A phenylalanine set between a lysine and a cysteine in a loop marks this site on a LIM zinc-binding domain-containing protein. The binder is an antibody Fv. The structures and effects described come from computational prediction, not measurement, and real binding may differ.

Target: MCEICHSSPCLSRCPNAPEPPSIGRCKFCGEDIQVGEEYFEYDGKKYHEECFADCAVNLLIEIGAELKTAEEEVPDYDPYDD

Starting Fv: VH: QVQLQESGAEVMKPGASVKISCKATGYTITDAAMEWVKQRPGHGLEWIGEIDIKYRELYYNEKFKGKATFTADTSSNTAYMQLSSLTSEDSAVYYCARQIRDDSYWGQGTTLTVSS VL: DIELTQSPATLSVTPGDSVSLSCRASQSVNKPLHWYQQKSHESPRLLIKYVDELESGIPSRFSGSGSGTDFTLSINSVETEDFGMYFCQQSLFLPYTFGGGTKLEIK

Modelled complex:
Amino acid sequence: MCEICHSSPCLSRCPNAPEPPSIGRCKFCGEDIQVGEEYFEYDGKKYHEECFADCAVNLLIEIGAELKTAEEEVPDYDPYDD
Amino acid sequence: QVQLQESGAEVMKPGASVKISCKATGYTITDAAMEWVKQRPGHGLEWIGEIDIKYRELYYNEKFKGKATFTADTSSNTAYMQLSSLTSEDSAVYYCARQIRDDSYWGQGTTLTVSS
Amino acid sequence: DIELTQSPATLSVTPGDSVSLSCRASQSVNKPLHWYQQKSHESPRLLIKYVDELESGIPSRFSGSGSGTDFTLSINSVETEDFGMYFCQQSLFLPYTFGGGTKLEIK
């Protein structure tokens, strides 16, 4: 039984509670990815789900998606002229 | 405070091997990935690769595969990079650097001179 | 590999001038684009991380901006202590790469 929280196992907020297990390190932020967290795996690298959003556009462009800007078309001629 | 202390300058002959150390204080080297960077005059900064000790992951820049080997000793809180089959092209300053997170820490650099 | 092209190679200025340093990537990078300063005989020093985040302890006259392939480090009112080399770095795709640098020198 824990000396501080008087529970076995320790309560989650107890200073003696073990840290959550982790499975890898996010390649974007450099922090651990803990069990229960959502993550993407791309090209052998792991990313927190929220960190992946910060690089998702770049990765889409890398695989061939095109980033375009919507523009108004300018007519070549007046169709009612004549 | 976090510090990265590299081993001292080395003068080596072609064909030899050298092992550069990077001792961390103020944090445990399993808590962040460690990067290695080469700097030569006229060639700028080159990323050699990265070791993630906790997850046993190694990433090498293709240019340095077969040249550089990363190891670590957690009991001494020290990362190492070995350079093999030295040539004059390996003459450079070599840095260890902790992966950028909230902050940035670099070693002071190790000057390697390879001469006959 | 992502090539980072810095321009100009050398920038000669008088203290008090405001300057902009360019970093152009060979393909789109996003947030993990960082700027370093390096003075003679020193390790690189991080100035700006993730495009525009000022590192703790760095003077507010430094700022970063940009997106996609074009990024800028700005120094408002250059001081004599600012002379040295400036590098951009991307850490989105392996291998991580650095720009060739811009030398900031006194005119």

Binder residues carry H: (heavy) or L: (light), target residues have no prefix, and numbering is sequential along each chain. Initially, the heavy chain forms salt bridges with R25, K27 and D32, while the light chain covers that phenylalanine, F28, and the helix around C55 and N58. Each mutant is compared with the parent sequence, the best design so far.

## Heavy 31 and light 50

H:D31Y + L:Y50F is predicted to leave stability about unchanged. In the parent, the H:D31 backbone hydrogen-bonds to R25, and L:Y50 rests on F28 and hydrogen-bonds to its backbone. Phenylalanine lacks that hydroxyl, but the mutant's pose is too uncertain to interpret. Neither mutation is kept.

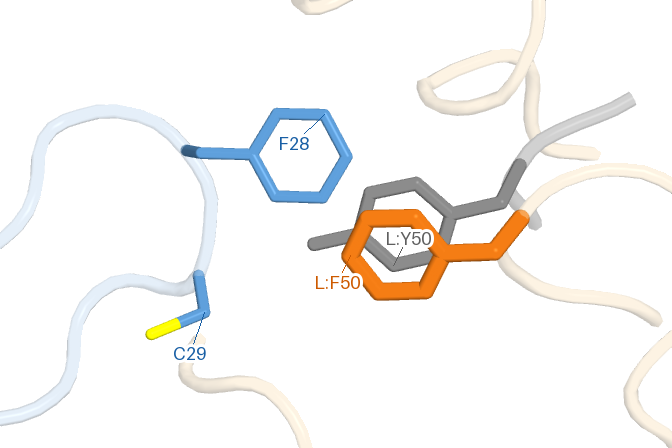
L:Y50F near F28 and C29, with the old side chain gray, the new one orange and target residues blue. Throughout, dashed lines are the polar contacts of just the one model drawn; the text follows the consensus of the predictions, so the two can differ.

## Heavy 33, 52, 55 and light 30

H:A33W + H:D52L + H:Y55F + L:N30R is predicted to destabilize the complex and is dropped. H:A33 only grazes R25, H:D52 salt-bridges to it, H:Y55 hydrogen-bonds to S22, G24 and D32, and L:N30 to the D54 backbone. Losing polar partners may hurt, but no reliable pose emerges and no single mutation can be blamed.

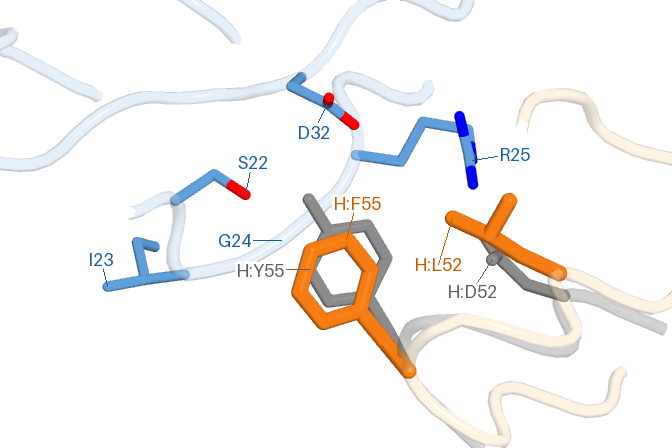
H:Y55F and H:D52L overlaid on the parent pose, near S22, R25 and D32.

## Light 32 and 92

Together, L:P32F + L:L92Y are predicted to stabilize the complex, and both enter the parent sequence. The CDR-L1 proline touches only F28, whereas phenylalanine also reaches Y47 and C55, plausibly filling a hydrophobic patch. In CDR-L3, position 92 trades C55 and N58 for packing against Y42 and a backbone hydrogen bond to K45. The whole pose shifts, with L:S28 moving from N58 to E62.

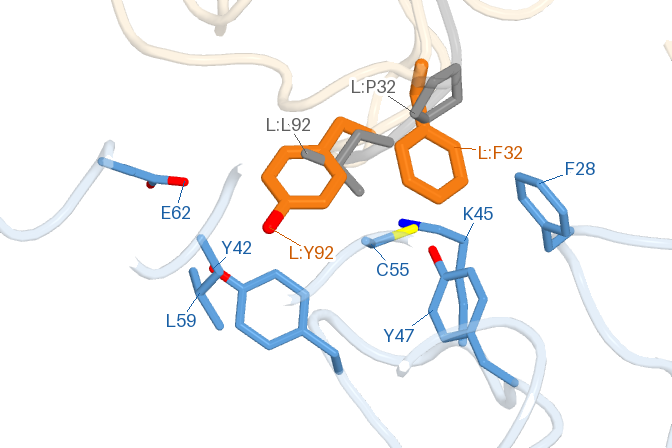
L:L92Y and L:P32F near F28, Y42, Y47 and C55, with the old binder overlaid on the new pose.

## Light 30

L:N30D is predicted to destabilize the complex, so asparagine stays. Its amide hydrogen-bonds to N58 and the C55 backbone. Aspartate cannot donate to a backbone carbonyl, which may matter in this parent, although the mutant's placement is uncertain.

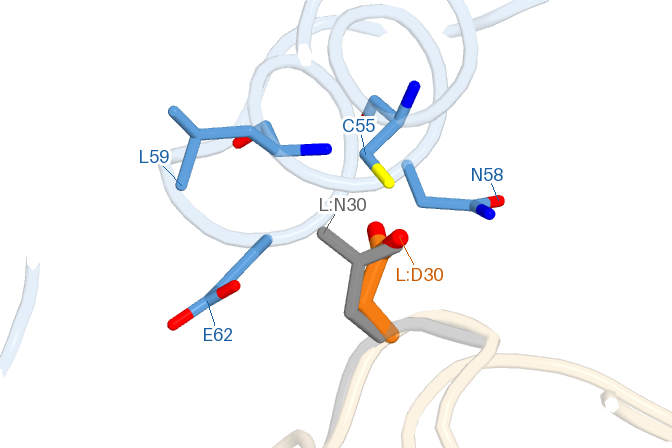
L:N30D overlaid on the parent pose, beside C55 and N58.

## Light 93

With L:F93Y, the prediction is a more stable complex, and tyrosine is adopted. The ring still lies against Y42 and D43, and the added hydroxyl allows a hydrogen bond to Y42, apparently at no cost to packing. Elsewhere, L:K31 gains a salt bridge to D54, and H:Y59 contacts K27.

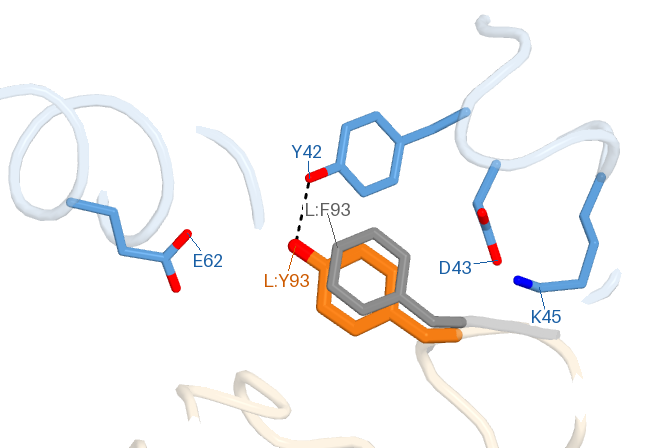
L:F93Y beside Y42 and D43.

## Light 92

L:Y92L, restoring the original residue, is predicted to stabilize the complex and carries forward. Leucine keeps the Y42 contact and the backbone bond to K45 while adding F52 and C55. Its branched shape seems to fit better, even though L:N30 loses its hydrogen bonds and L:K31 its salt bridge. This suggests that L:P32F drove the earlier paired gain.

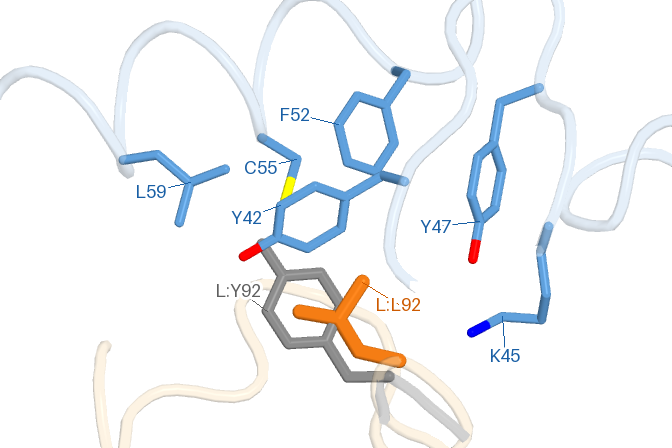
L:Y92L among Y42, K45, F52 and C55.

## Heavy 31, 50 and light 93, 96

A large destabilization is predicted for H:D31S + H:E50Q + L:Y93S + L:Y96F, which is discarded. The mutations remove the charge pairing H:E50 with K27 and the L:Y93 ring on Y42. They also alter H:D31 by R25 and L:Y96, which leans on K45. Without a dependable pose, their contributions cannot be separated.

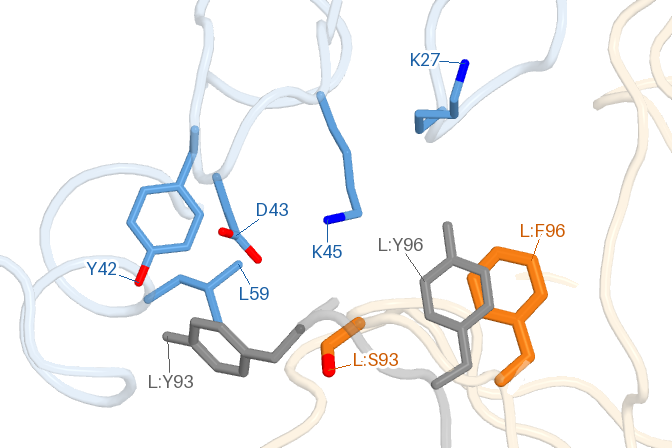
L:Y93S and L:Y96F near Y42, D43 and K45.

## Light 28 and 32

L:S28T + L:F32L is predicted to destabilize the complex strongly, and the parent stands. L:S28 hydrogen-bonds to E62, and L:F32 nestles among F28, Y47, F52 and C55. Leucine may fill that space poorly, but the pose is unresolved and the threonine could contribute.

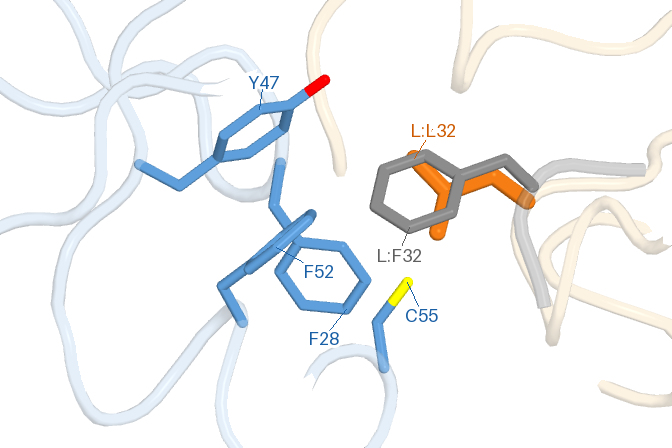
L:F32L overlaid on the parent pose, among F28, Y47, F52 and C55.

## Light 93

For L:Y93M, the predicted effect is destabilizing, so tyrosine remains. Methionine still touches Y42 and D43 but loses the hydrogen bond to Y42. A flexible nonpolar chain seems to replace only part of what tyrosine offers.

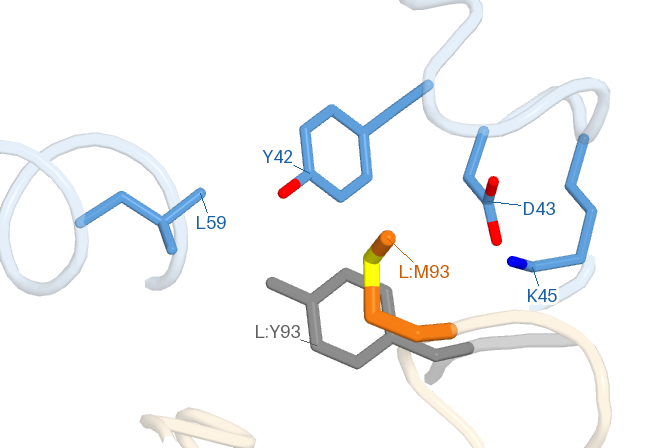
L:Y93M beside Y42 and D43.

## Light 93

L:Y93D is predicted to destabilize the complex sharply and is rejected. Aspartate still hydrogen-bonds to Y42, but gives up the packing and puts negative charge beside D43. H:R101 also loses its salt bridge to E31. The hydrogen bond probably cannot offset repulsion and a missing ring.

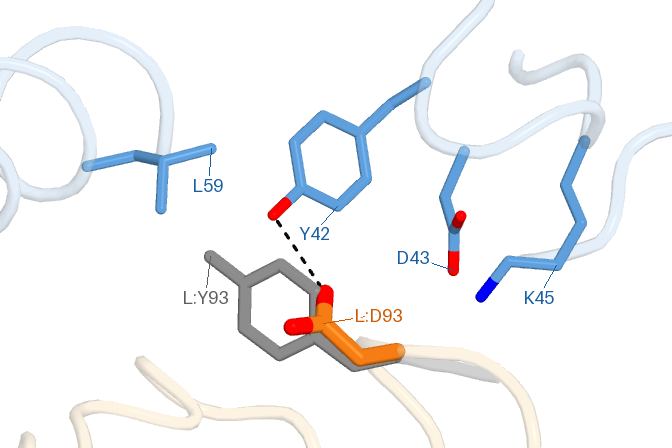
L:Y93D beside Y42 and D43.

## Light 32

On its own, L:F32S is predicted to destabilize the complex greatly, so phenylalanine stays. Serine is small and polar, and would presumably leave a gap among F28, Y47, F52 and C55. No trustworthy pose is available to confirm this.

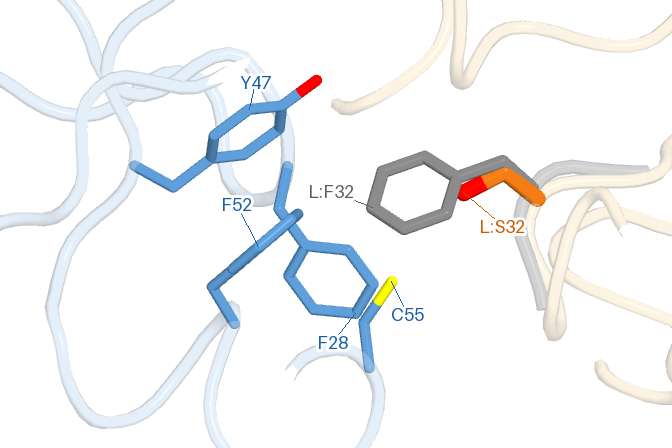
L:F32S overlaid on the parent pose, among F28, Y47, F52 and C55.

## Light 92

The prediction for L:L92K is severe destabilization, and leucine is retained. Lysine would bring a charge into the nonpolar contact with Y42, F52 and C55, close to the positive K45. That mismatch is a likely cause, though the mutant cannot be placed with confidence.

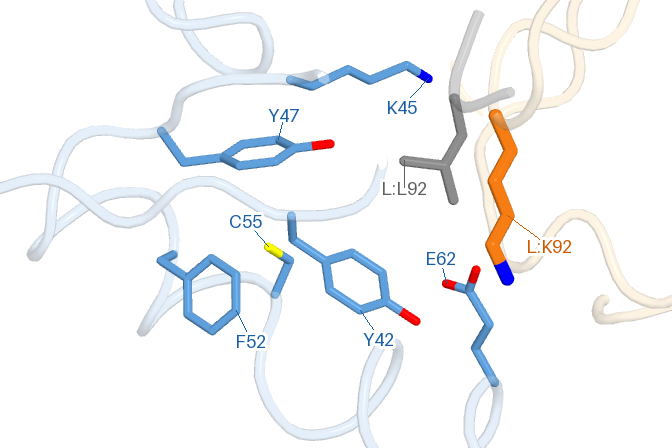
L:L92K near Y42, K45, F52 and C55.

## Heavy 52

H:D52E makes little difference to predicted stability and is not adopted. The longer acid in CDR-H2 preserves the salt bridges to R25 and K27, while H:Y59 loses a hydrogen bond to the G44 backbone. Either length appears able to reach these flexible basic side chains.

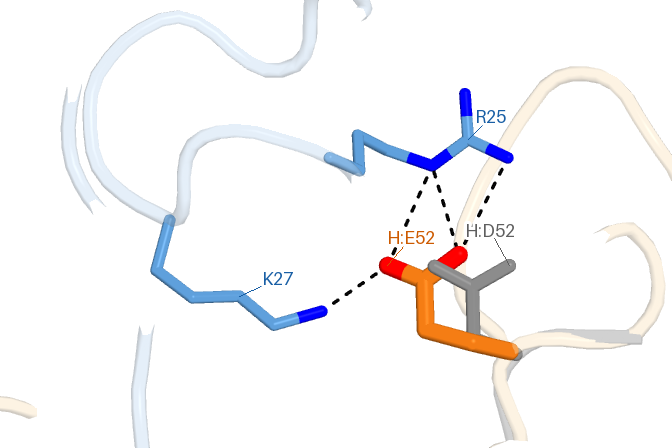
H:D52E beside R25 and K27.

## Heavy 31

Predicted stability is essentially the same with H:D31L, so the parent is unchanged. This CDR-H1 position hydrogen-bonds to R25 through its backbone before and after, which probably explains its indifference to the side chain.

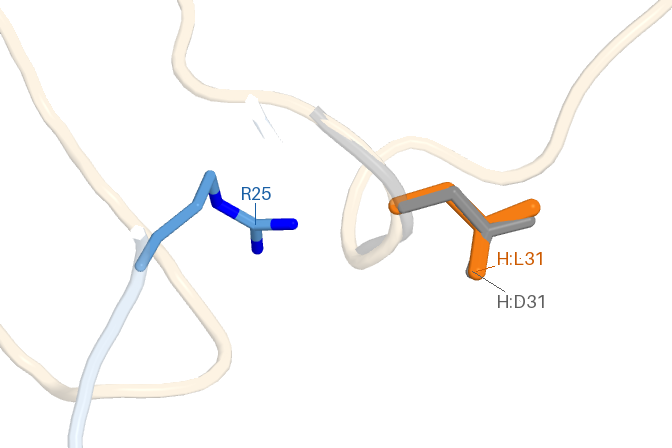
H:D31L beside R25.

## Heavy 101 and light 30, 52, 91

H:R101F + L:N30D + L:D52N + L:S91T is predicted to stabilize the complex, and all are kept. In CDR-H3, arginine touches G30 and salt-bridges to E31, whereas phenylalanine lies along the loop from K27 to G30. L:D30 stays against C55 and hydrogen-bonds to N58. Its earlier penalty arose in a parent where asparagine bonded to the C55 backbone, a bond since lost. L:N52, like the aspartate, makes no persistent contact, and L:T91, like the serine, only brushes K45 and Y47. The broader loop packing is a plausible benefit, but no mutation is isolated.

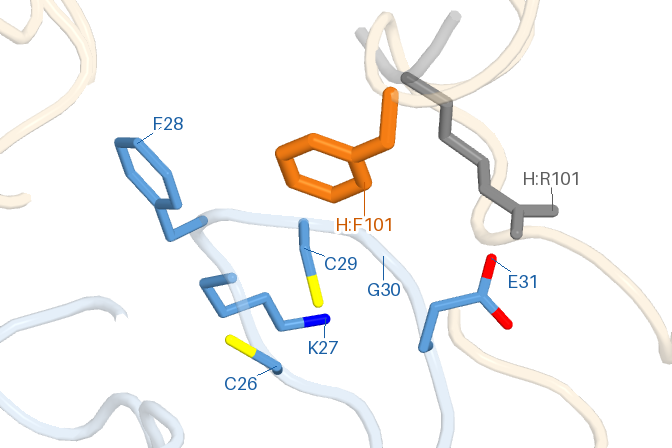
H:R101F along K27, F28, C29, G30 and E31.

## Overall design

The last mutant is the best, with a confidently modelled interface and much greater predicted stability than the start. It carries H:R101F + L:N30D + L:P32F + L:D52N + L:S91T + L:F93Y.

Final Fv: VH: QVQLQESGAEVMKPGASVKISCKATGYTITDAAMEWVKQRPGHGLEWIGEIDIKYRELYYNEKFKGKATFTADTSSNTAYMQLSSLTSEDSAVYYCARQIFDDSYWGQGTTLTVSS VL: DIELTQSPATLSVTPGDSVSLSCRASQSVDKFLHWYQQKSHESPRLLIKYVNELESGIPSRFSGSGSGTDFTLSINSVETEDFGMYFCQQTLYLPYTFGGGTKLEIK

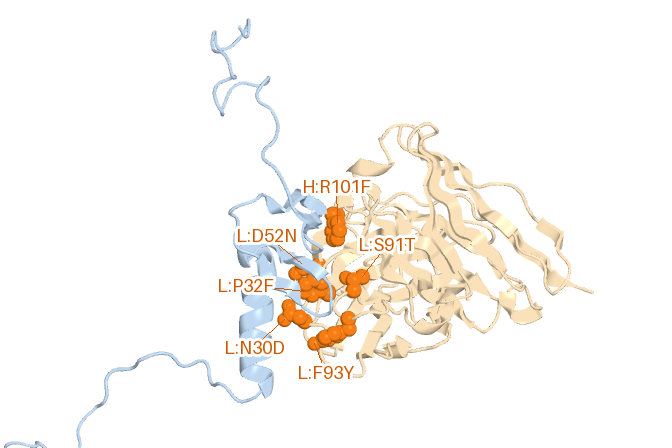
The final complex, with the target pale blue, the binder pale orange and side chains that differ from the start as orange spheres.

## What the target wants

The predictions favor a light chain that covers the hydrophobic patch formed by F28, Y42, Y47, F52 and C55. That means a large aromatic at L:32, leucine at L:92, and tyrosine at L:93 to combine packing with a hydrogen bond to Y42. They disfavor a small polar residue at L:32, positive charge at L:92, and methionine or especially aspartate at L:93, beside D43.

On the heavy chain, the favored design keeps acids at H:50 and H:52 facing K27 and R25, and tyrosine at H:55 near S22 and D32, although these are removed only in combinations. H:52 accepts either acid, and H:31 tolerates leucine. Phenylalanine at H:101 and aspartate at L:30 are supported only as part of the final set.